The target is a bacterial glutaredoxin-like protein of the TM0996/MTH895 family: MEIKVLGPGCARCRQLEKDVRNLLGEINVATDLEKIEDMNEFAEYNVVVTPALVINGQVKMAGKVPTKGQLKEWIEEAANG

The starting binder is a nanobody, numbered sequentially along its chain: QVQLVESGGGLVQAGGSLRLSCAASGRTSDIIAMGWFRQAQGKEREFVATIRWEDGYAYYTNSVKGRFTISRDDATNTVYLQMNSLKPEDTAIYYCAAMSVTLDSSSGKERYPTYWGQGTQVTVSS

Here is the predicted structure of the unmutated complex.
């Protein structure tokens, strides 16, 4: 399972990163969270707005911060698949 | 389901100005951001500027800050890139991009498709 947070360090980007790290700790999922801060890399993920959450190469949300319930659902779904 | 039509590219002398336009058509109500990327010959495509549709917040790459301005017209679903103080290193194909959000009825999940224009050449001569 690959989890990537795309963003140049804006407030919404930092909140998303914090929420993902906290959730991974709560559910004891051992996976790497990668931060992508270089906006030039965003085209590789077909992302043009920040923040963006990408799990296993799929954009789950862009332009806003998901709820913790949404994050949990997506991470558990990816971990079980 | 979103078509992007770019215009405004061309040849200009260093220090000059150009204004790029990109008009979106189709399912434009789902657009959450539009922006510009560029690709110089022999280089990877690079970010130039984007504008978030929700609040009009704009992001710029460092090399264009103070020279380029992205703006939008909500009524026509058009984004503009005003390029001032152009330099030869700004020479590239400029691509318009749009990101949308849609609901996939078969899965009930949101999708975030990205659409790209065909590009418009900007050439800055010394």
């Amino acid at each position: 399972m690959e989890i990537k947070v795309l963003g140049p360090g804006c407030a919404r980007c930092r909140q998303l990163e914090k929420d993902v790290r906290n959730l991974l700790g709560e559910i004891n999922v051992a996976t790497d969270l990668e931060k992508i801060e270089d906006m030039n890399e965003f085209a590789e993920y077909n992302v043009v707005v920040t923040p963006a959450l990408v799990i296993n190469g799929q954009v789950k949300m862009a332009g806003k911060v998901p709820t913790k319930g949404q994050l949990k659902e997506w991470i558990e779904e990816a971990a079980n698949g | 389901q979103v078509q992007l039509v770019e215009s405004g590219g061309g040849l200009v002398q260093a220090g000059g100005s150009l204004r790029l336009s990109c008009a979106a058509s189709g399912r434009t109500s789902d657009i959450i951001a539009m922006g510009w990327f560029r690709q110089a010959q022999g280089k990877e495509r690079e970010f130039v500027a984007t504008i978030r549709w929700e609040d009009g917040y704009a992001y710029y790459t460092n090399s264009v800050k103070g020279r380029f301005t992205i703006s939008r017209d909500d009524a026509t679903n058009t984004v503009y890139l005003q390029m001032n103080s152009l330099k030869p290193e700004d020479t590239a194909i400029y691509y318009c991009a749009a990101m949308s959000v849609t609901l996939d009825s078969s899965s009930g999940k949101e999708r975030y498709p990205t659409y790209w224009g065909q590009g418009t050449q900007v050439t800055v001569s010394s």

The site centres on the target's loop from N46 to P51, which offers three consecutive valines and backbone groups for hydrogen bonding. Around it lie the target's P8, C10 and R12, a helical patch at M39, N40 and A43, and the stretch from V59 to K64. All structures and outcomes here come from computation, with no affinity measured. Each mutant is compared with the parent, the best design so far, and residues belong to the binder unless assigned to the target.

The first mutant combines R52Y and M99G. In CDR2, R52 lies against target V49 and hydrogen-bonds to the backbone of target T50, while M99 in CDR3 covers target V47 and V48. Predicted affinity falls sharply. No reliable binding mode emerges, and either edit could be responsible.

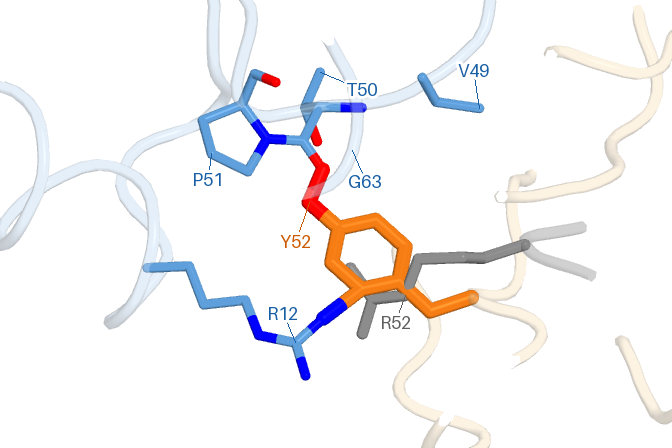
R52Y beside target R12, V49 and T50, with the old side chain gray, the new one orange and target residues blue. Dashes in these pictures mark polar contacts in a single prediction; the discussion ignores those that don't recur across predictions.

M99F alone replaces the flexible methionine over those valines with an aromatic ring. This mutant is predicted to bind far more weakly. It cannot be placed with confidence, perhaps because a rigid ring does not fit against the loop.

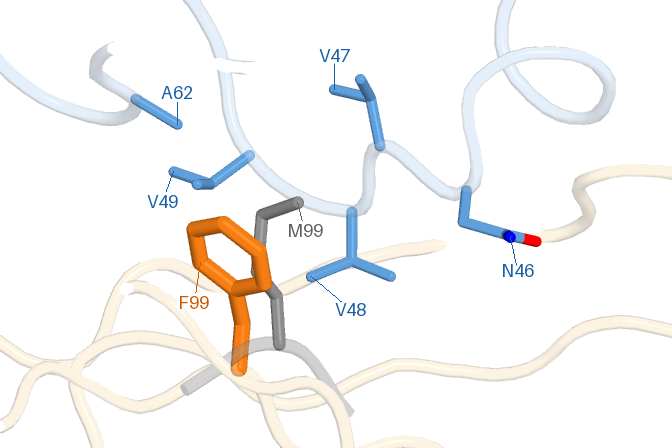
M99F with target N46 to V49.

Next come Y112F and T114A, both in CDR3. Y112 lies along target V59 to A62, and T114 touches target N46 and hydrogen-bonds to its backbone. The modelled interface improves, and this mutant becomes the parent. F112 keeps the tyrosine's contacts, and A114 still touches N46 without the hydrogen bond. R52 now reaches target G63 and framework W116 reaches target V48, suggesting a closer fit that cannot be credited to either edit alone.

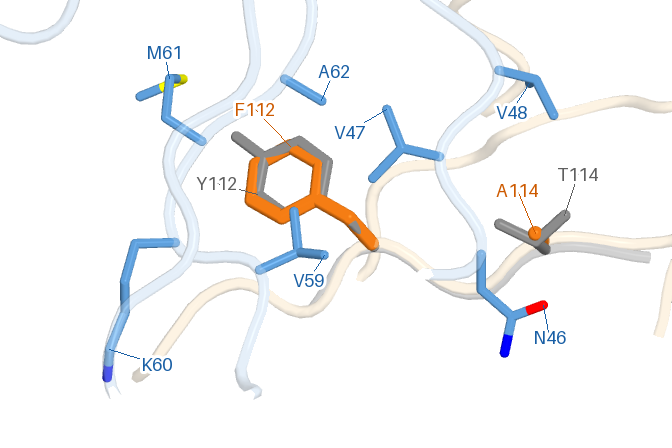
Y112F and T114A with target N46 to V48 and V59 to A62.

R52H removes an arginine that, besides its other contacts, sits against the like-charged target R12. Predicted affinity barely moves. Histidine keeps target V49 and G63, and Y59 takes over the hydrogen bond to the target's T50 backbone, but the salt bridges from E54 and D55 to target R12 disappear. Gains and losses may cancel.

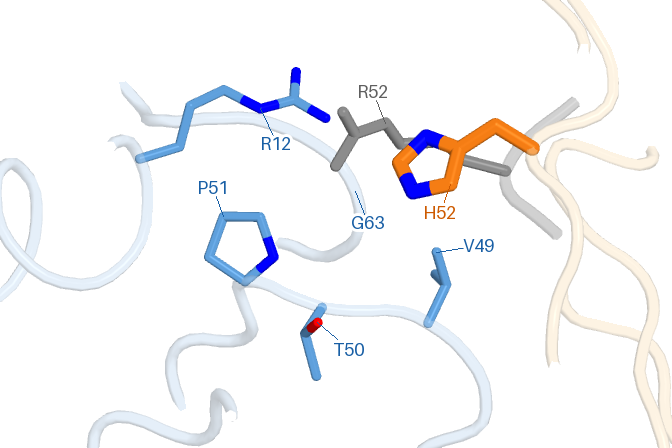
R52H with target R12, V49, T50 and G63.

A33D and Y59F alter the CDR1 alanine that touches target V49 and the CDR2 tyrosine that meets target P8 and M39. Together they are predicted to diminish binding greatly. No dependable complex is obtained. Burying a charge against valine is a plausible cause, though the lost tyrosine hydroxyl may contribute.

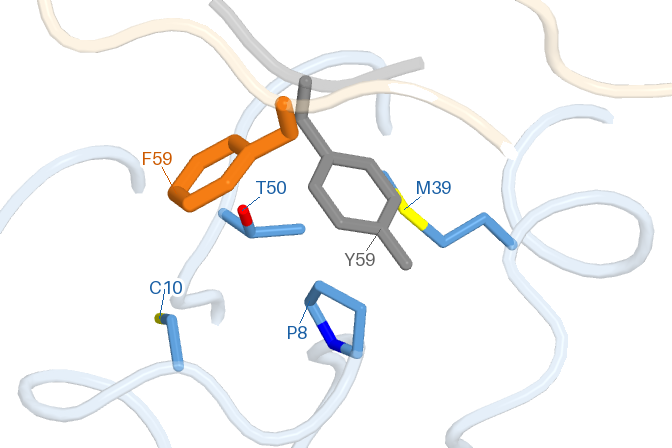
Y59F with target P8, C10, M39 and T50.

A33L puts a larger hydrophobic side chain at the same contact with target V49. Predicted affinity drops steeply. The binder finds no convincing placement, which suggests that there is little room here even for a nonpolar group.

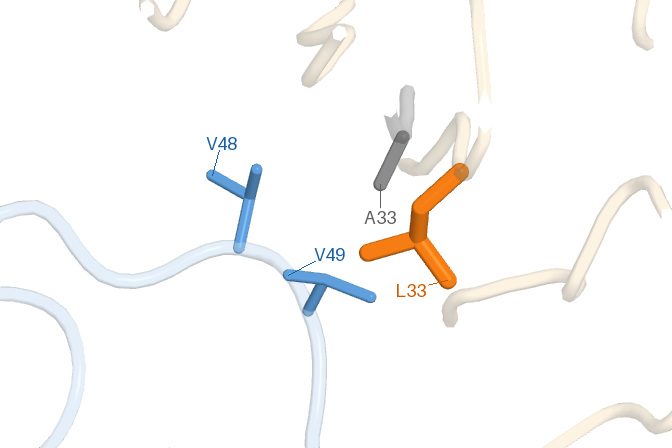
A33L with target V48 and V49.

T50S trims a methyl group from the CDR2 residue that hydrogen-bonds to the backbone of target V48. The mutant is predicted to bind about as well as the parent. Serine retains the hydroxyl and the bond, so the methyl seems dispensable.

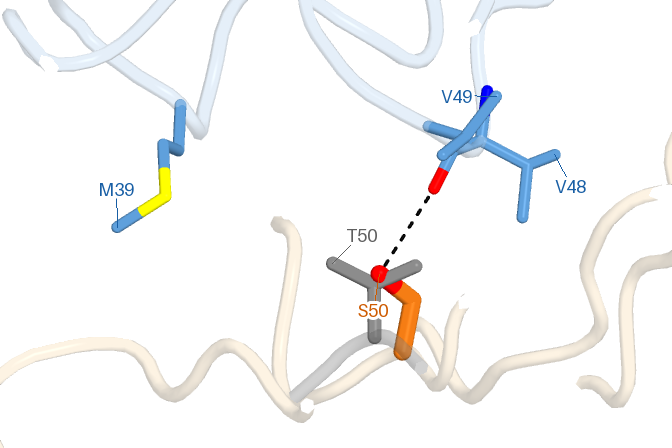
T50S with target M39, V48 and V49.

M99Q exchanges the methionine, which in this parent touches target V47, for an amide of similar length. Predicted affinity rises, and the edit is carried forward. Glutamine hydrogen-bonds to the backbone of target N46 and V48 while lying against V48 and V49. It probably succeeds by satisfying the loop's polar backbone with a side chain slim enough to fit among the valines.

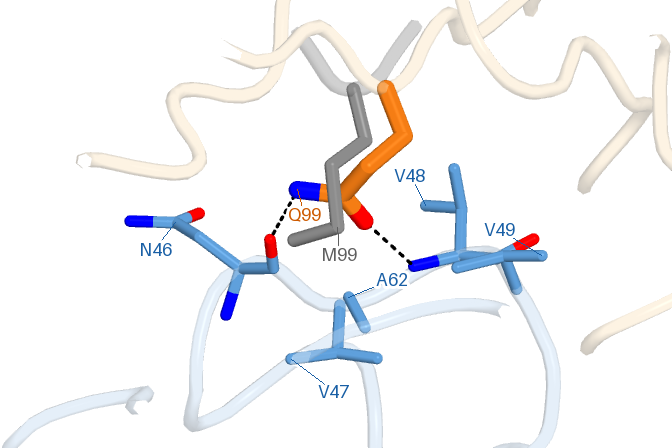
M99Q with target N46 to V49.

Y59L replaces the ring that rests on target P8 and M39. The modelled interface is essentially unchanged. Leucine reaches both residues, so nonpolar bulk appears sufficient.

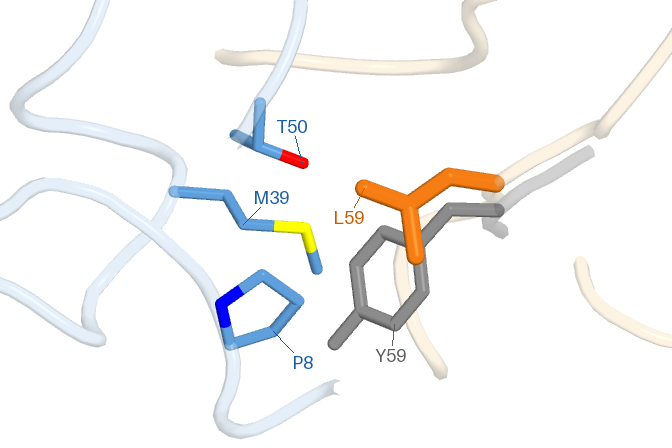
Y59L with target P8, M39 and T50.

A114V enlarges the alanine beside target N46. Predicted affinity holds steady. Valine adds a contact with target V48 while W116 loses its own, apparently an even trade.

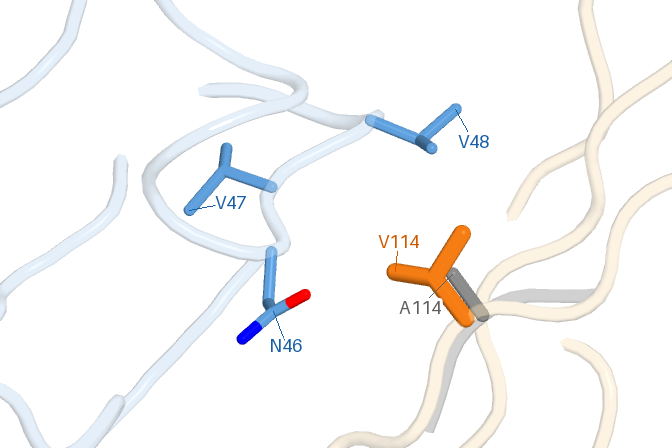
A114V with target N46 to V48.

A33F and Y57V change the alanine facing target V49 and a CDR2 tyrosine that only grazes target C10 and T50. Much weaker binding is predicted. The complex has no reliable arrangement. Crowding at position 33 would agree with the leucine result, although the valine is not tested separately.

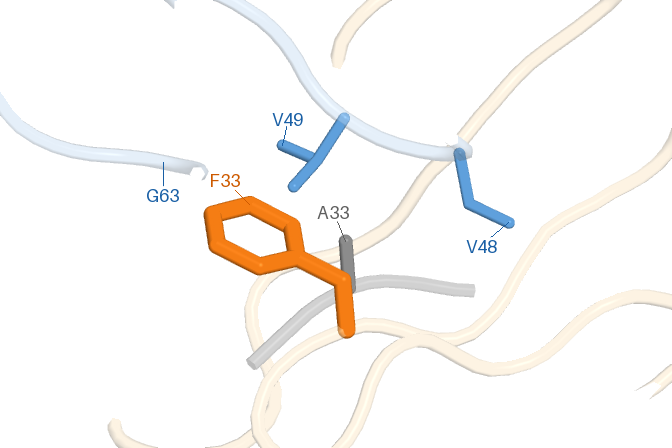
A33F with target V48, V49 and G63.

R52S and Y57F shorten the arginine spanning target R12, V49, T50 and G63 and remove the hydroxyl from the peripheral tyrosine. Predicted affinity decreases. Neither new residue holds a lasting contact, and E54 loses its salt bridge to target R12. Serine may be too short to cover the surface that arginine and histidine reach.

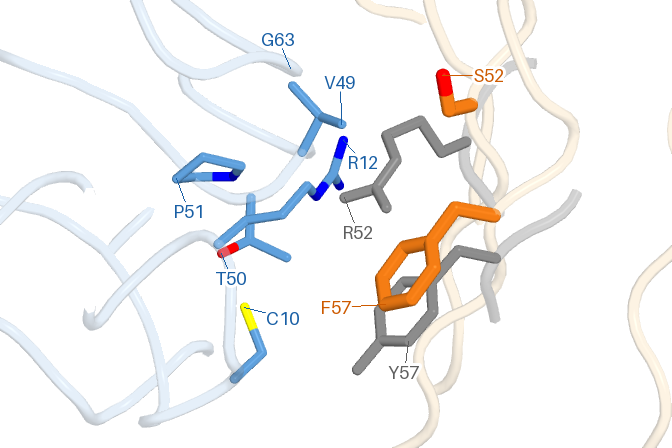
R52S and Y57F with target C10, R12, V49, T50 and G63.

D55T and Y57R replace an aspartate paired with target R12 and, again, the tyrosine near target C10. Predicted binding stays level. Neither replacement engages the target steadily, and both salt bridges to R12 vanish. R52 gains a hydrogen bond to the backbone of target G63, while binder T50 trades its hydrogen bond for simple contact with target V48. The salt bridges therefore seem replaceable.

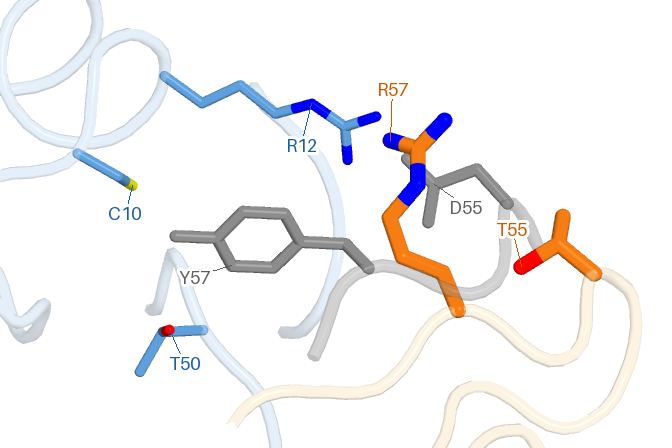
D55T and Y57R with target C10, R12 and T50.

T50P substitutes proline for the threonine bonded to the backbone of target V48. The modelled interface deteriorates badly. Proline hardly reaches V48, and R52 loses its hydrogen bond to target T50. Since the previous mutant tolerates losing the threonine's bond, distortion of the binder's strand is a likely additional cost.

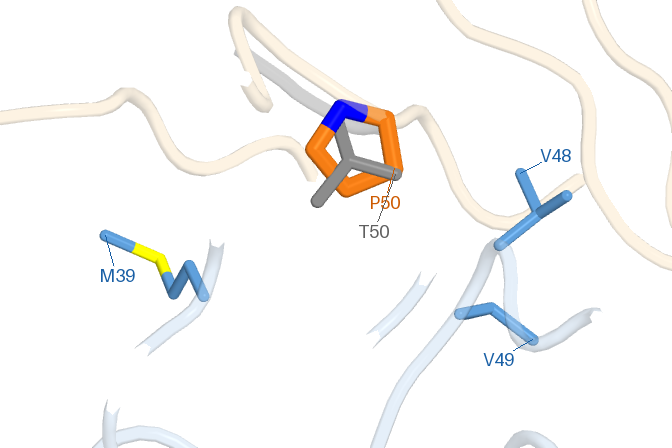
T50P with target M39, V48 and V49.

R52D reverses the charge next to target R12, and A98Q lengthens a CDR3 residue that just brushes target V48. The pair is predicted to bind more weakly. D52 forms a salt bridge with R12, but E54 loses its own, the arginine's other contacts are gone, and Q98 adds little. Complementary charge seems a poor substitute for covering the target's loop, though Q98 may share the blame.

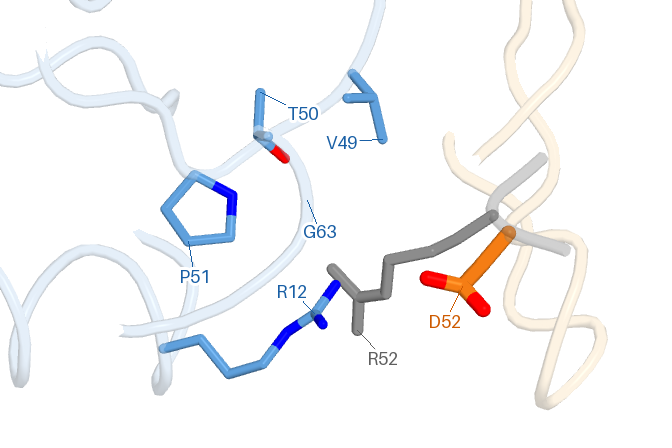
R52D with target R12, V49, T50 and G63.

E54D shortens an acid paired with target R12, and F112Y restores the hydroxyl on the ring along target V59 to A62. Predicted affinity increases, making this the new parent. D54 keeps the salt bridge, Y112 touches target V59, M61 and A62, and Y57 settles against target C10. The shorter acid may draw CDR2 closer, but the two edits are not separated.

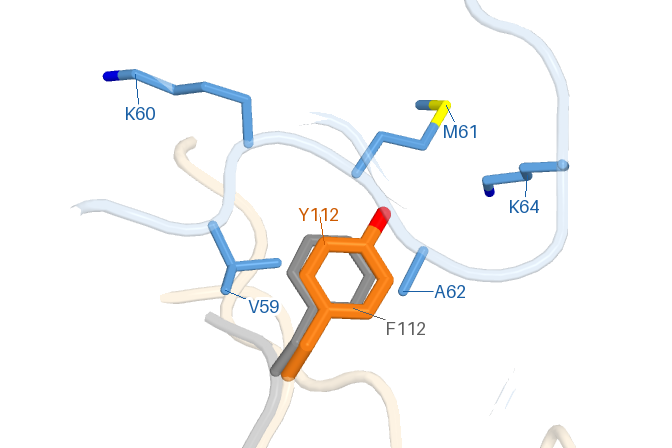
F112Y with target V59 to A62 and K64.

Y57Q and Y112W replace those two tyrosines, one on target C10 and the other along the target's strand. They are predicted to diminish binding severely. Tryptophan gains a hydrogen bond to the backbone of target K60, but Q57 leaves C10, R52 loses target R12 and V49, and the D54 salt bridge breaks. Either the larger ring shifts the binder or CDR2 misses its tyrosine.

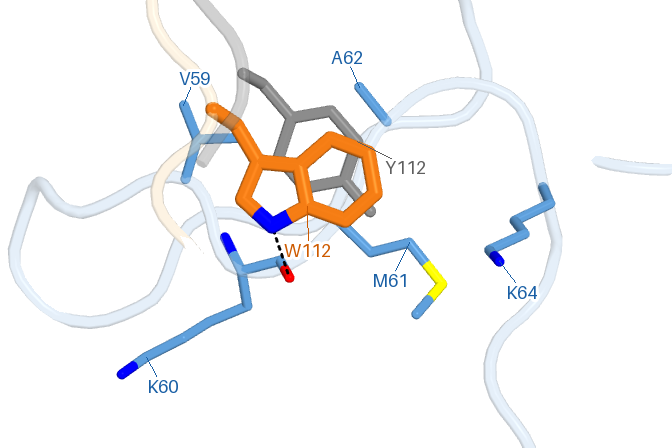
Y112W with target V59 to A62 and K64.

A33L returns at the contact with target V49, now with K109L at a CDR3 position that has no stable partner in this parent. Predicted affinity falls a long way. L33 touches target V48 and V49, but binder T50 loses its hydrogen bond, A97 loses target V48 and F37 loses target A43. L109 only skims target Q58. As A33L is also damaging alone, it probably wedges the surfaces apart.

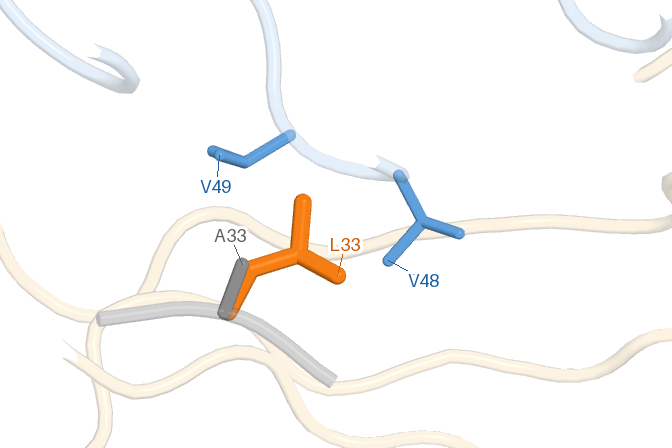
A33L with target V48 and V49.

D54E lengthens the acid bridging to target R12, and A114Y places a ring beside target N46. The mutant is predicted to bind far more weakly. The salt bridge survives and Y114 spreads over target N46 to V48, but A97 and W116 lose target V48 and Y57 loses target C10. The ring may displace its neighbours, and reversing E54D may add to the loss.

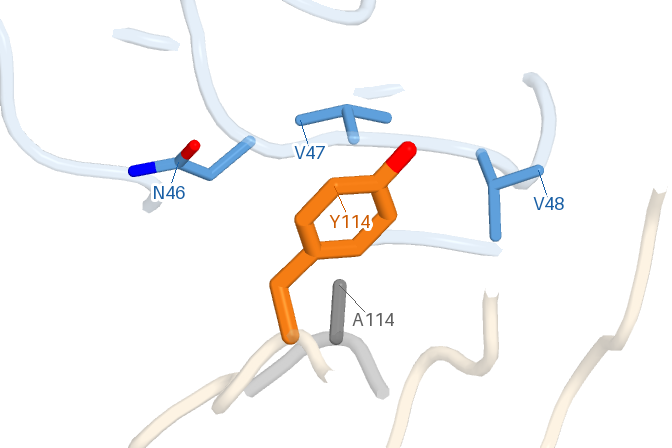
A114Y with target N46 to V48.

The best design is thus the E54D and F112Y mutant, which differs from the start by E54D, M99Q and T114A: QVQLVESGGGLVQAGGSLRLSCAASGRTSDIIAMGWFRQAQGKEREFVATIRWDDGYAYYTNSVKGRFTISRDDATNTVYLQMNSLKPEDTAIYYCAAQSVTLDSSSGKERYPAYWGQGTQVTVSS

It is predicted to bind much more tightly than the starting nanobody, and its interface is modelled with moderate confidence.

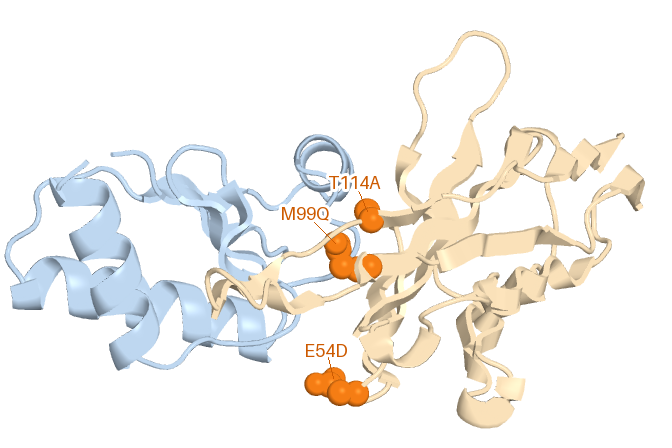
The final complex, with the target pale blue, the binder pale orange and side chains that differ from the start as orange spheres.

Against this target, the predictions favor a close fit to the valine loop, with hydrogen bonds to its backbone. That means glutamine at binder position 99, alanine at 33, threonine or serine at 50, and alanine or valine at 114. Position 52 does best with arginine or histidine, both of which reach target V49. Around this core, tyrosine or phenylalanine at 112 covers the target's strand, and tyrosine or leucine at 59 covers target P8 and M39. Framework F37, F47 and W116, never varied, supply further contact. The best design has aspartates at 54 and 55 facing target R12 and Y57 on target C10, although the salt bridges appear secondary.

The predictions disfavor larger residues at 33, phenylalanine at 99 and proline at 50. On the weaker evidence of paired edits, they also disfavor aspartate at 33, glycine at 99, serine, aspartate or tyrosine at 52, tryptophan at 112 and tyrosine at 114. A bulkier side chain can gain contacts of its own and still cost its neighbours theirs.